# Antibody Fv design against an HNH endonuclease

The site on this HNH endonuclease posed a problem of mixed chemistry. Its largely helical surface set acidic and basic side chains among aromatic and other nonpolar ones, so an antibody had to cover the nonpolar patches while accommodating charges of both signs. Every structure and binding outcome described here was computed, and none was measured.

Target sequence, possibly one domain of the protein: MKSVIGVYLDNSDFFYHRARFLDAIEMIESGFKEYRLAHDDLEALQGNSVFTLQAKALCKSRIDIASKKIERGMSWLRTAEINMGQWYGENLENKRTFVNVENLKDY

Starting Fv: VH: EVQLLESGGGLVQPGGSLRLSCAASGINLGSYGYMYWVRQAPGKGLEWIGSIDGKDPSLTYYADSAKGRFTISRDNSKNTLYLQMNSLRAEDTAVYYCARDGSDIPETMFLWGQGTLVTVSS VL: DIQMTQSPSSLSASVGDRVTITCQASESVINNYLAWYQQKPGKAPKLLIYRASNLQSGVPSRFSGSGSGTDFTLTISSLQPEDFATYYCQQSNPLQDEIYTFGGGTKVEIK

In silico complex, binder last:
Amino acid sequence: MKSVIGVYLDNSDFFYHRARFLDAIEMIESGFKEYRLAHDDLEALQGNSVFTLQAKALCKSRIDIASKKIERGMSWLRTAEINMGQWYGENLENKRTFVNVENLKDY
Amino acid sequence: EVQLLESGGGLVQPGGSLRLSCAASGINLGSYGYMYWVRQAPGKGLEWIGSIDGKDPSLTYYADSAKGRFTISRDNSKNTLYLQMNSLRAEDTAVYYCARDGSDIPETMFLWGQGTLVTVSS
Amino acid sequence: DIQMTQSPSSLSASVGDRVTITCQASESVINNYLAWYQQKPGKAPKLLIYRASNLQSGVPSRFSGSGSGTDFTLTISSLQPEDFATYYCQQSNPLQDEIYTFGGGTKVEIK
Repeated sequence: MKSVIGVYLDNSDFFYHRARFLDAIEMIESGFKEYRLAHDDLEALQGNSVFTLQAKALCKSRIDIASKKIERGMSWLRTAEINMGQWYGENLENKRTFVNVENLKDY
Repeated sequence: EVQLLESGGGLVQPGGSLRLSCAASGINLGSYGYMYWVRQAPGKGLEWIGSIDGKDPSLTYYADSAKGRFTISRDNSKNTLYLQMNSLRAEDTAVYYCARDGSDIPETMFLWGQGTLVTVSS
Repeated sequence: DIQMTQSPSSLSASVGDRVTITCQASESVINNYLAWYQQKPGKAPKLLIYRASNLQSGVPSRFSGSGSGTDFTLTISSLQPEDFATYYCQQSNPLQDEIYTFGGGTKVEIK
């Protein structure tokens, strides 16, 4: 009688890692956008005043942060794929079902 | 229903040790996300103490205030999270909460216990 | 470590007022992993907002979150008597080694 909830509570791992996967995609996409904007701002800065050099340094810092964001997002994506793949291996071979846990916890 | 219940708080002398427990019900601690310990000194704000990964109990993270003195662990067979606190000081006096990620809300303390009070005093 | 500066530390407002609480990070909070919590005296904190702007289920629609990067805002559009509480922001920056930082809190009192 509780088999539906019991079975699909283990699906929480899949949905958690799916959330990580989707967040990783957002992180990568926004990282590339931020990189492009900072790169364009850097190329628009002209001259060698102290004020201009400080502005260039801030743009380079934005580029560095965007690059780290992309790199971390790629790492998250890879880890989320591994964990979802392990869930598939444990569940598809035994049950051949794939169910959204949140849609089932009220049944 | 899903809940977390802390226990093991009490009065302890400086230099002493105490182990807090956080019993989970309605969820499996060994599955997803992070679990957290957060403390709150009387009249003060919230302070993150440390975290443990749901799937890999060797992945633990600590605030600087806890490193070397506190250890987070869990026992999957009892569905319980632990905080071992050693070399306690007066500034460790606080309510200690355990918390956990939601099933689709990573890195966010969705579910909280009621807290347990630790008092470090002579 | 990222420092979270929360402003104001306390405020008094009348029922029906629009209340704004801000949180400023010393570094960009990547991917808007910023949460807001409400804590009433003697109770555990309660999640209101996650990922900067997502309203948690069961939280009244008068609460909203906004912001990105270093500047984040919690807004109560029409303050109610039950909103007397302390509010905390919290970041979980994925570029750090899973370090979590809370703001200092904002105590909201009903005038």

Residues were numbered sequentially along each chain, without an antibody numbering scheme. Each design was made by swapping residues in the reference, the best design up to that point, and was compared with it. The first reference was the starting Fv, which the model could not place on the target with confidence.

Design 1. Heavy-chain Gly102→Ile and Asp104→Met, both in CDR-H3, were predicted to weaken binding. The pair added nonpolar bulk while removing a flexible glycine and a negative charge. The binding geometry was uncertain before and after, so no contact could explain the result.

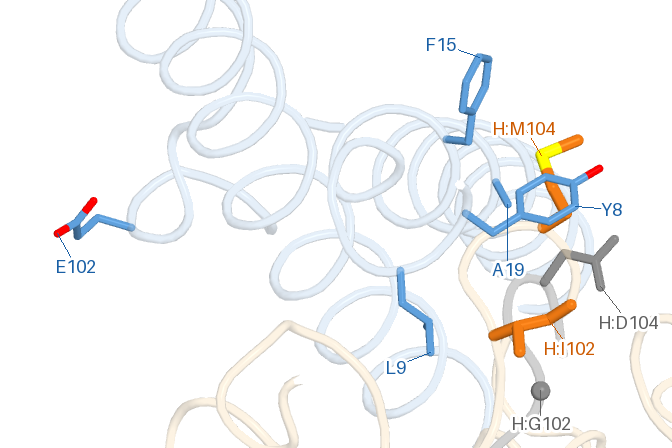
Heavy-chain Gly102→Ile and Asp104→Met with target Tyr8, Leu9, Phe15, Ala19 and Glu102; in the close-ups, old side chains are gray, new ones orange and target residues blue. Dashes in these pictures mark polar contacts in a single prediction; the text counts only contacts that most of the models share.

Design 2. Heavy-chain Glu107→Phe in CDR-H3 left predicted binding about the same. Trading a carboxylate for an aromatic ring did not settle the Fv on the target, so the swap said little about what this position needed. It was not kept.

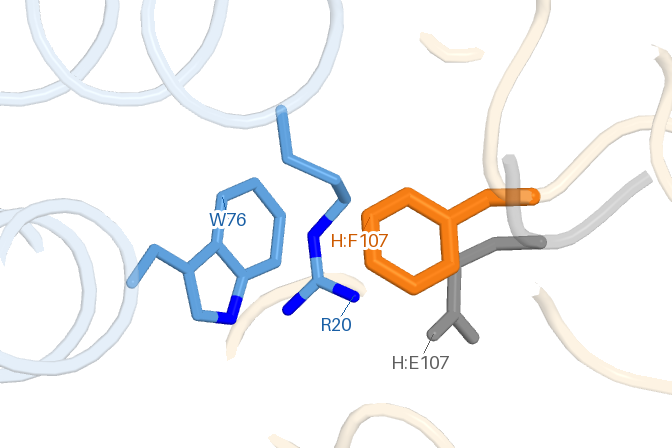
Heavy-chain Glu107→Phe with target Arg20 and Trp76.

Design 3. With heavy-chain Gly102→Asn, Pro106→Val and Glu107→Tyr, the Fv ranked worse. Replacing both a glycine and a proline could have altered the shape of CDR-H3, but there was no dependable model of the complex to support that idea or separate the swaps.

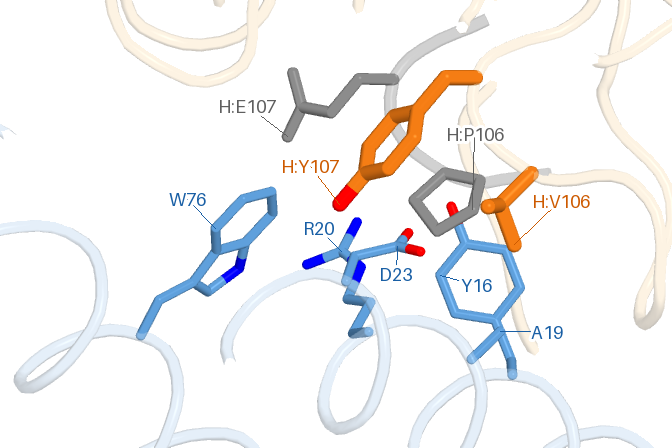
Heavy-chain Pro106→Val and Glu107→Tyr with target Tyr16, Ala19, Arg20, Asp23 and Trp76.

Design 4. Heavy-chain Lys55→Ser in CDR-H2 made no clear difference to predicted binding. A long, positive side chain became a short, neutral one, and the placement stayed unresolved. The reference retained its lysine.

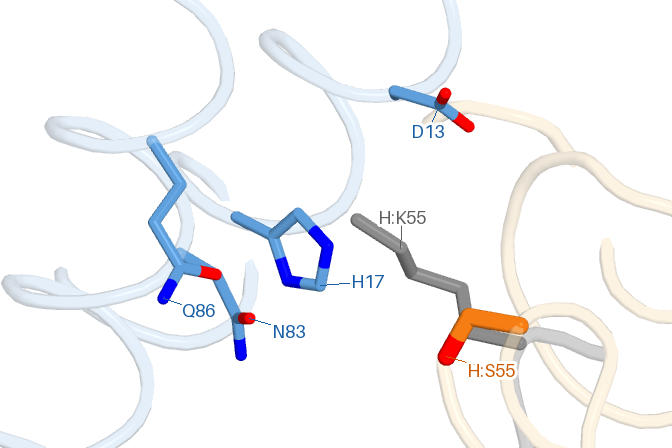
Heavy-chain Lys55→Ser with target Asp13, His17, Asn83 and Gln86.

Design 5. Heavy-chain Ser31→Val in CDR-H1 and light-chain Leu95→Phe in CDR-L3 gave a predicted loss. Both enlarged a side chain with nonpolar atoms, but without reliable contacts neither could be singled out.

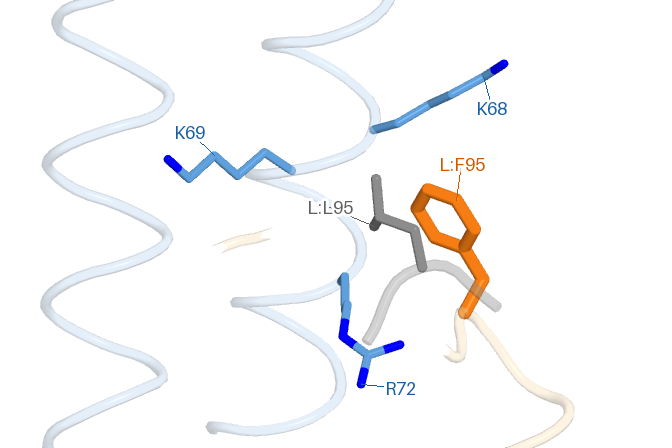
Light-chain Leu95→Phe with target Lys68, Lys69 and Arg72.

Design 6. Heavy-chain Pro106→Leu made the Fv less likely to bind, by the model. Again there were no trustworthy contacts to compare. Together with design 3, the result suggested that proline's restraint on the CDR-H3 backbone was useful. The starting Fv remained the reference.

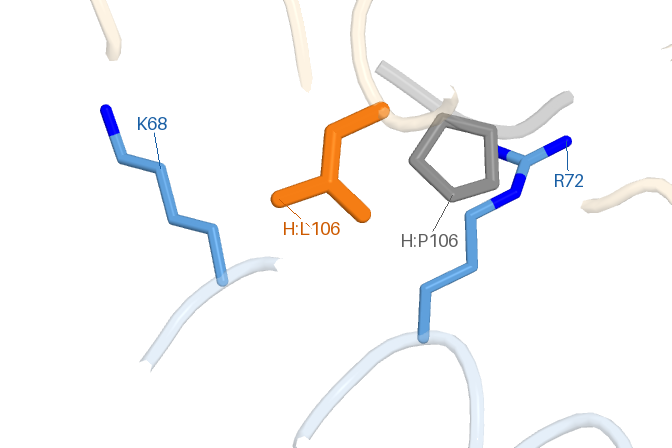
Heavy-chain Pro106→Leu with target Lys68 and Arg72, the old binder laid onto the new pose.

Design 7. Heavy-chain Ser31→Lys in CDR-H1 and Phe110→Tyr in CDR-H3 were predicted to strengthen binding. The Fv now took up a well-defined position, with heavy-chain Lys31 just reaching target Asp10 and Asp13, while heavy-chain Tyr110 made no consistent contact. Attraction between the lysine and the two carboxylates was a plausible reason, although the tyrosine could have helped indirectly by supporting its loop. Both swaps entered the reference.

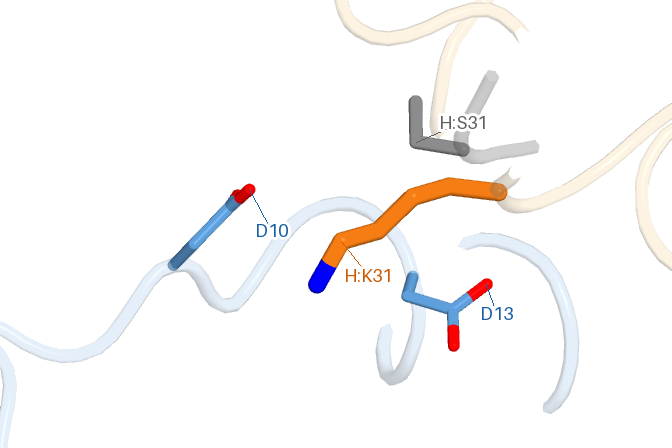
Heavy-chain Ser31→Lys with target Asp10 and Asp13.

Design 8. Predicted binding was reduced by heavy-chain Tyr32→His in CDR-H1 with Asp104→Gly in CDR-H3. The tyrosine had rested against target Ser12, Asp13 and Tyr16, with its backbone hydrogen-bonded to that Asp13. The heavy-chain aspartate had only grazed target Phe15, Tyr16 and Ala19. After the swaps, the model no longer placed the Fv reliably. A smaller ring might have covered the patch less well, or the glycine might have loosened its loop.

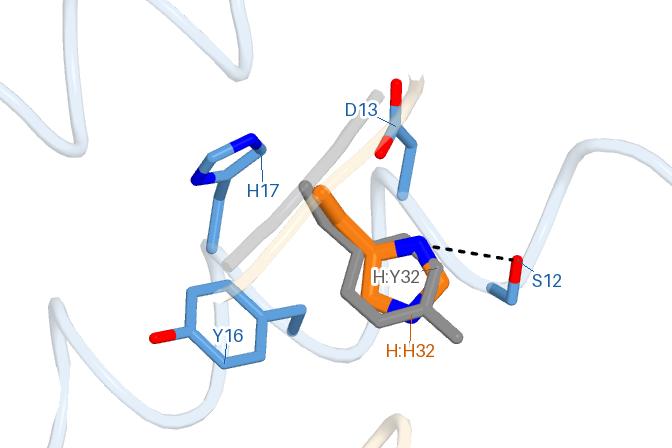
Heavy-chain Tyr32→His with target Ser12, Asp13, Tyr16 and His17.

Design 9. Heavy-chain Tyr32→Leu, on its own, ranked worse. The packing against target Ser12, Asp13 and Tyr16 again gave way to an uncertain placement. Leucine is nonpolar and has the same backbone hydrogen-bonding groups, so the position probably depended on the broad, flat side chain of tyrosine.

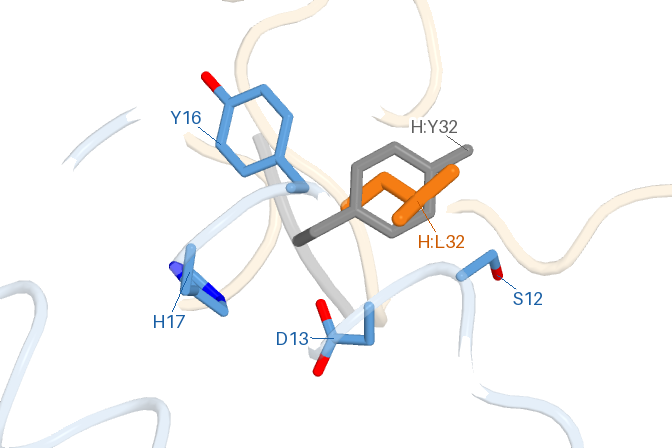
Heavy-chain Tyr32→Leu with target Ser12, Asp13, Tyr16 and His17.

Design 10. Heavy-chain Asp101→Glu in CDR-H3 produced a predicted gain. Like the aspartate, the glutamate hydrogen-bonded to target Tyr16 and packed against it, but it also formed a salt bridge with target Arg20. The extra methylene apparently brought the same charge within reach of a new partner. Elsewhere, heavy-chain Glu107 gained packing against target Trp76. Three contacts disappeared: the heavy-chain Tyr32 backbone hydrogen bond and Lys55 salt bridge, both to target Asp13, and the packing of heavy-chain Pro106 against target Tyr16. This design became the reference.

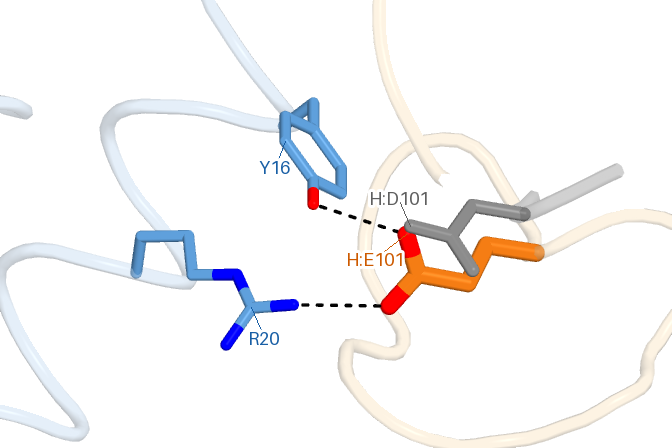
Heavy-chain Asp101→Glu with target Tyr16 and Arg20.

Design 11. Heavy-chain Asp104→Asn and Glu107→Ala ranked far worse. The aspartate had lain at the fringe of target Phe15 and Ala19, whereas the glutamate had packed against target Arg20 and Trp76 and formed a salt bridge with the arginine. The new Fv had no settled position. Alanine could supply neither the charge nor the reach, making it the likelier cause. Phenylalanine had been neutral there in design 2, but that reference had no defined interface to lose.

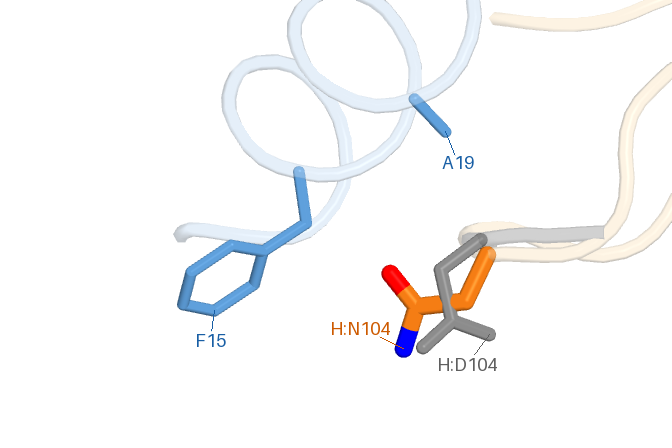
Heavy-chain Asp104→Asn with target Phe15 and Ala19.

Design 12. Heavy-chain Gly33→His in CDR-H1 and light-chain Tyr33→Leu in CDR-L1 brought a large predicted loss. The glycine had sat in light contact with target Tyr16. The light-chain tyrosine had hydrogen-bonded to target Asp23 and packed against both it and target Trp76. With the swaps, the arrangement became uncertain. Histidine might have crowded a tight spot, and leucine lacked both ring and hydroxyl, so either could have been responsible.

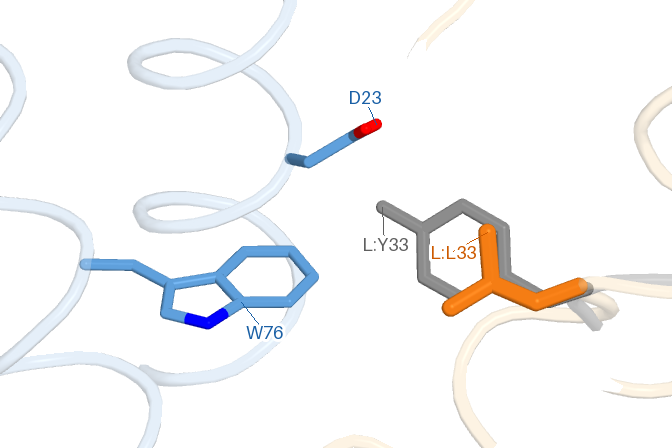
Light-chain Tyr33→Leu with target Asp23 and Trp76.

Design 13. Light-chain Leu95→Glu was predicted to weaken binding sharply. The leucine had lain against target Lys68 and Arg72, and with glutamate the model lost confidence in the complex. An acid might seem suited to these basic neighbours, but lysine and arginine also have long hydrocarbon stems. Leucine probably fitted against those, where a carboxylate would be costly to bury. The phenylalanine in design 5 was no evidence for a larger group, since that pair had also ranked worse.

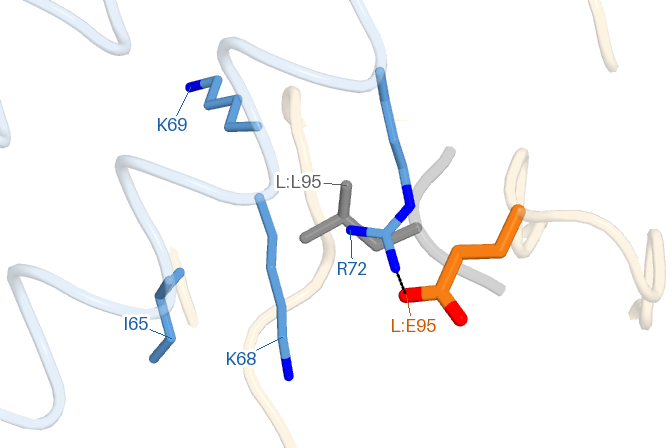
Light-chain Leu95→Glu with target Ile65, Lys68, Lys69 and Arg72.

Design 14. Heavy-chain Tyr32→Gly, combined with light-chain Glu98→Lys in CDR-L3, made the Fv far less likely to bind, by the model. Glycine removed the ring that had covered target Ser12, Asp13 and Tyr16, and lysine reversed a charge that had skirted target Arg20. No clear binding geometry remained. The damage fitted design 9, though repulsion from the arginine could have added to it.

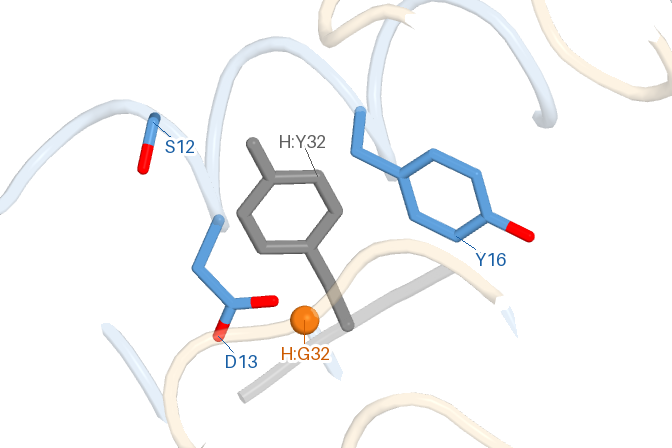
Heavy-chain Tyr32→Gly with target Ser12, Asp13 and Tyr16.

Design 15. Heavy-chain Asp104→Asn, with light-chain Gln96→Ser and Ile99→Arg in CDR-L3, improved predicted binding. The asparagine brushed target Phe15 and Ala19 as the aspartate had. The serine gave up glutamine's marginal contact with target Arg72, and neither residue at light-chain position 99 touched the target consistently. These contacts did not explain the gain, but all three swaps were carried forward. Because the asparagine was tolerated here, heavy-chain Glu107→Ala looked still more like the cause of the loss in design 11.

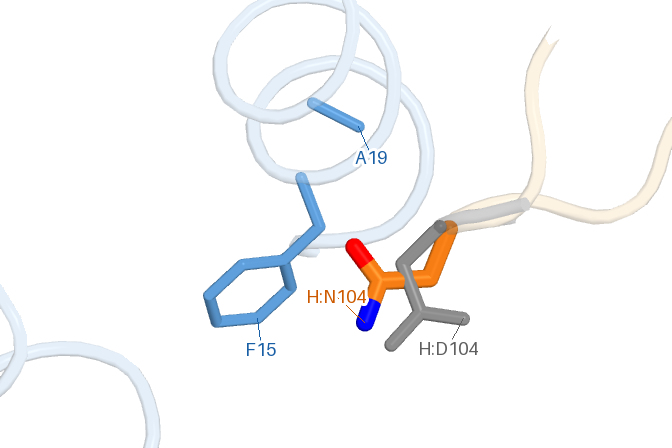
Heavy-chain Asp104→Asn with target Phe15 and Ala19.

Design 16. Heavy-chain Ser103→Ile and Ile105→Met in CDR-H3 ranked better. The serine had packed against target Ser12 and shared a backbone-to-backbone hydrogen bond with target Tyr16. Isoleucine lost that bond but extended the packing to target Phe15, while heavy-chain position 105 stayed without a lasting contact. Heavy-chain Lys31 also gained a salt bridge to target Asp10, and heavy-chain Tyr32 recovered its backbone hydrogen bond to target Asp13. Nonpolar contact with the phenylalanine ring was a reasonable explanation, though the swaps were not tested apart. Both were kept.

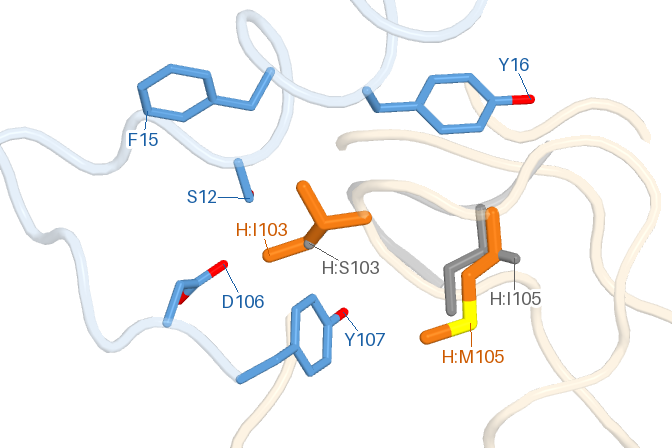
Heavy-chain Ser103→Ile and Ile105→Met with target Ser12, Phe15, Tyr16, Asp106 and Tyr107.

Design 16 was the best overall, ranking far better than the starting Fv and having a confidently predicted interface. It carried heavy-chain Ser31→Lys, Asp101→Glu, Ser103→Ile, Asp104→Asn, Ile105→Met and Phe110→Tyr, with light-chain Gln96→Ser and Ile99→Arg.

Final Fv: VH: EVQLLESGGGLVQPGGSLRLSCAASGINLGKYGYMYWVRQAPGKGLEWIGSIDGKDPSLTYYADSAKGRFTISRDNSKNTLYLQMNSLRAEDTAVYYCAREGINMPETMYLWGQGTLVTVSS VL: DIQMTQSPSSLSASVGDRVTITCQASESVINNYLAWYQQKPGKAPKLLIYRASNLQSGVPSRFSGSGSGTDFTLTISSLQPEDFATYYCQQSNPLSDERYTFGGGTKVEIK

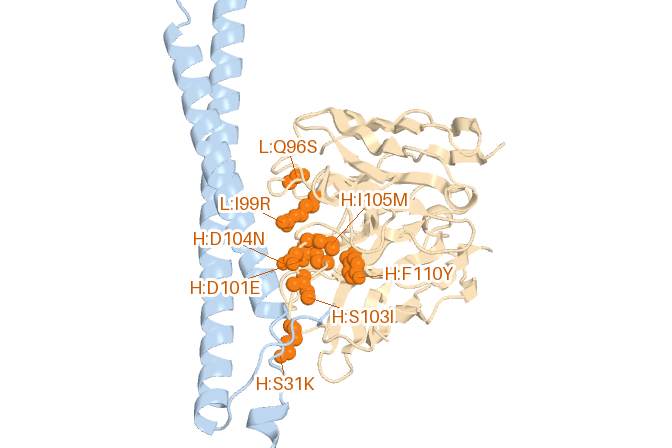
The whole final complex, with the target pale blue, the binder pale orange and side chains that differ from the start shown as orange spheres.

On the heavy chain, the predictions favored Lys31 beside target Asp10 and Asp13, and the broad ring of Tyr32 over target Ser12, Asp13 and Tyr16. They favored long acidic side chains, heavy-chain Glu101 and Glu107, around target Arg20, with the former also bonding to target Tyr16 and the latter packing against target Trp76. Nonpolar heavy-chain Ile103 met target Phe15, and heavy-chain Pro106 met target Ala19 and Arg20. The single-swap evidence was clearest for heavy-chain Tyr32 and Glu101.

On the light chain, the predictions favored nonpolar Leu95 against target Lys68, Lys69 and Arg72 and, less certainly, Tyr33 to bond with target Asp23 and cover target Trp76. Other light-chain contacts were modelled but never varied: Arg51 formed salt bridges with target Asp23 and Glu26, while Ile30, Asn31 and Pro94 packed around target Met27.

The swaps to avoid, by the model, were smaller side chains at heavy-chain position 32, an acid at light-chain position 95 and probably the removal of heavy-chain Pro106 or Glu107. Light-chain Arg99 ended up close to the like charge of target Arg20, so it was a doubtful feature to copy. Overall, the predictions favored charges long enough to reach their partners, with aromatic and nonpolar packing preserved even beside charged target residues.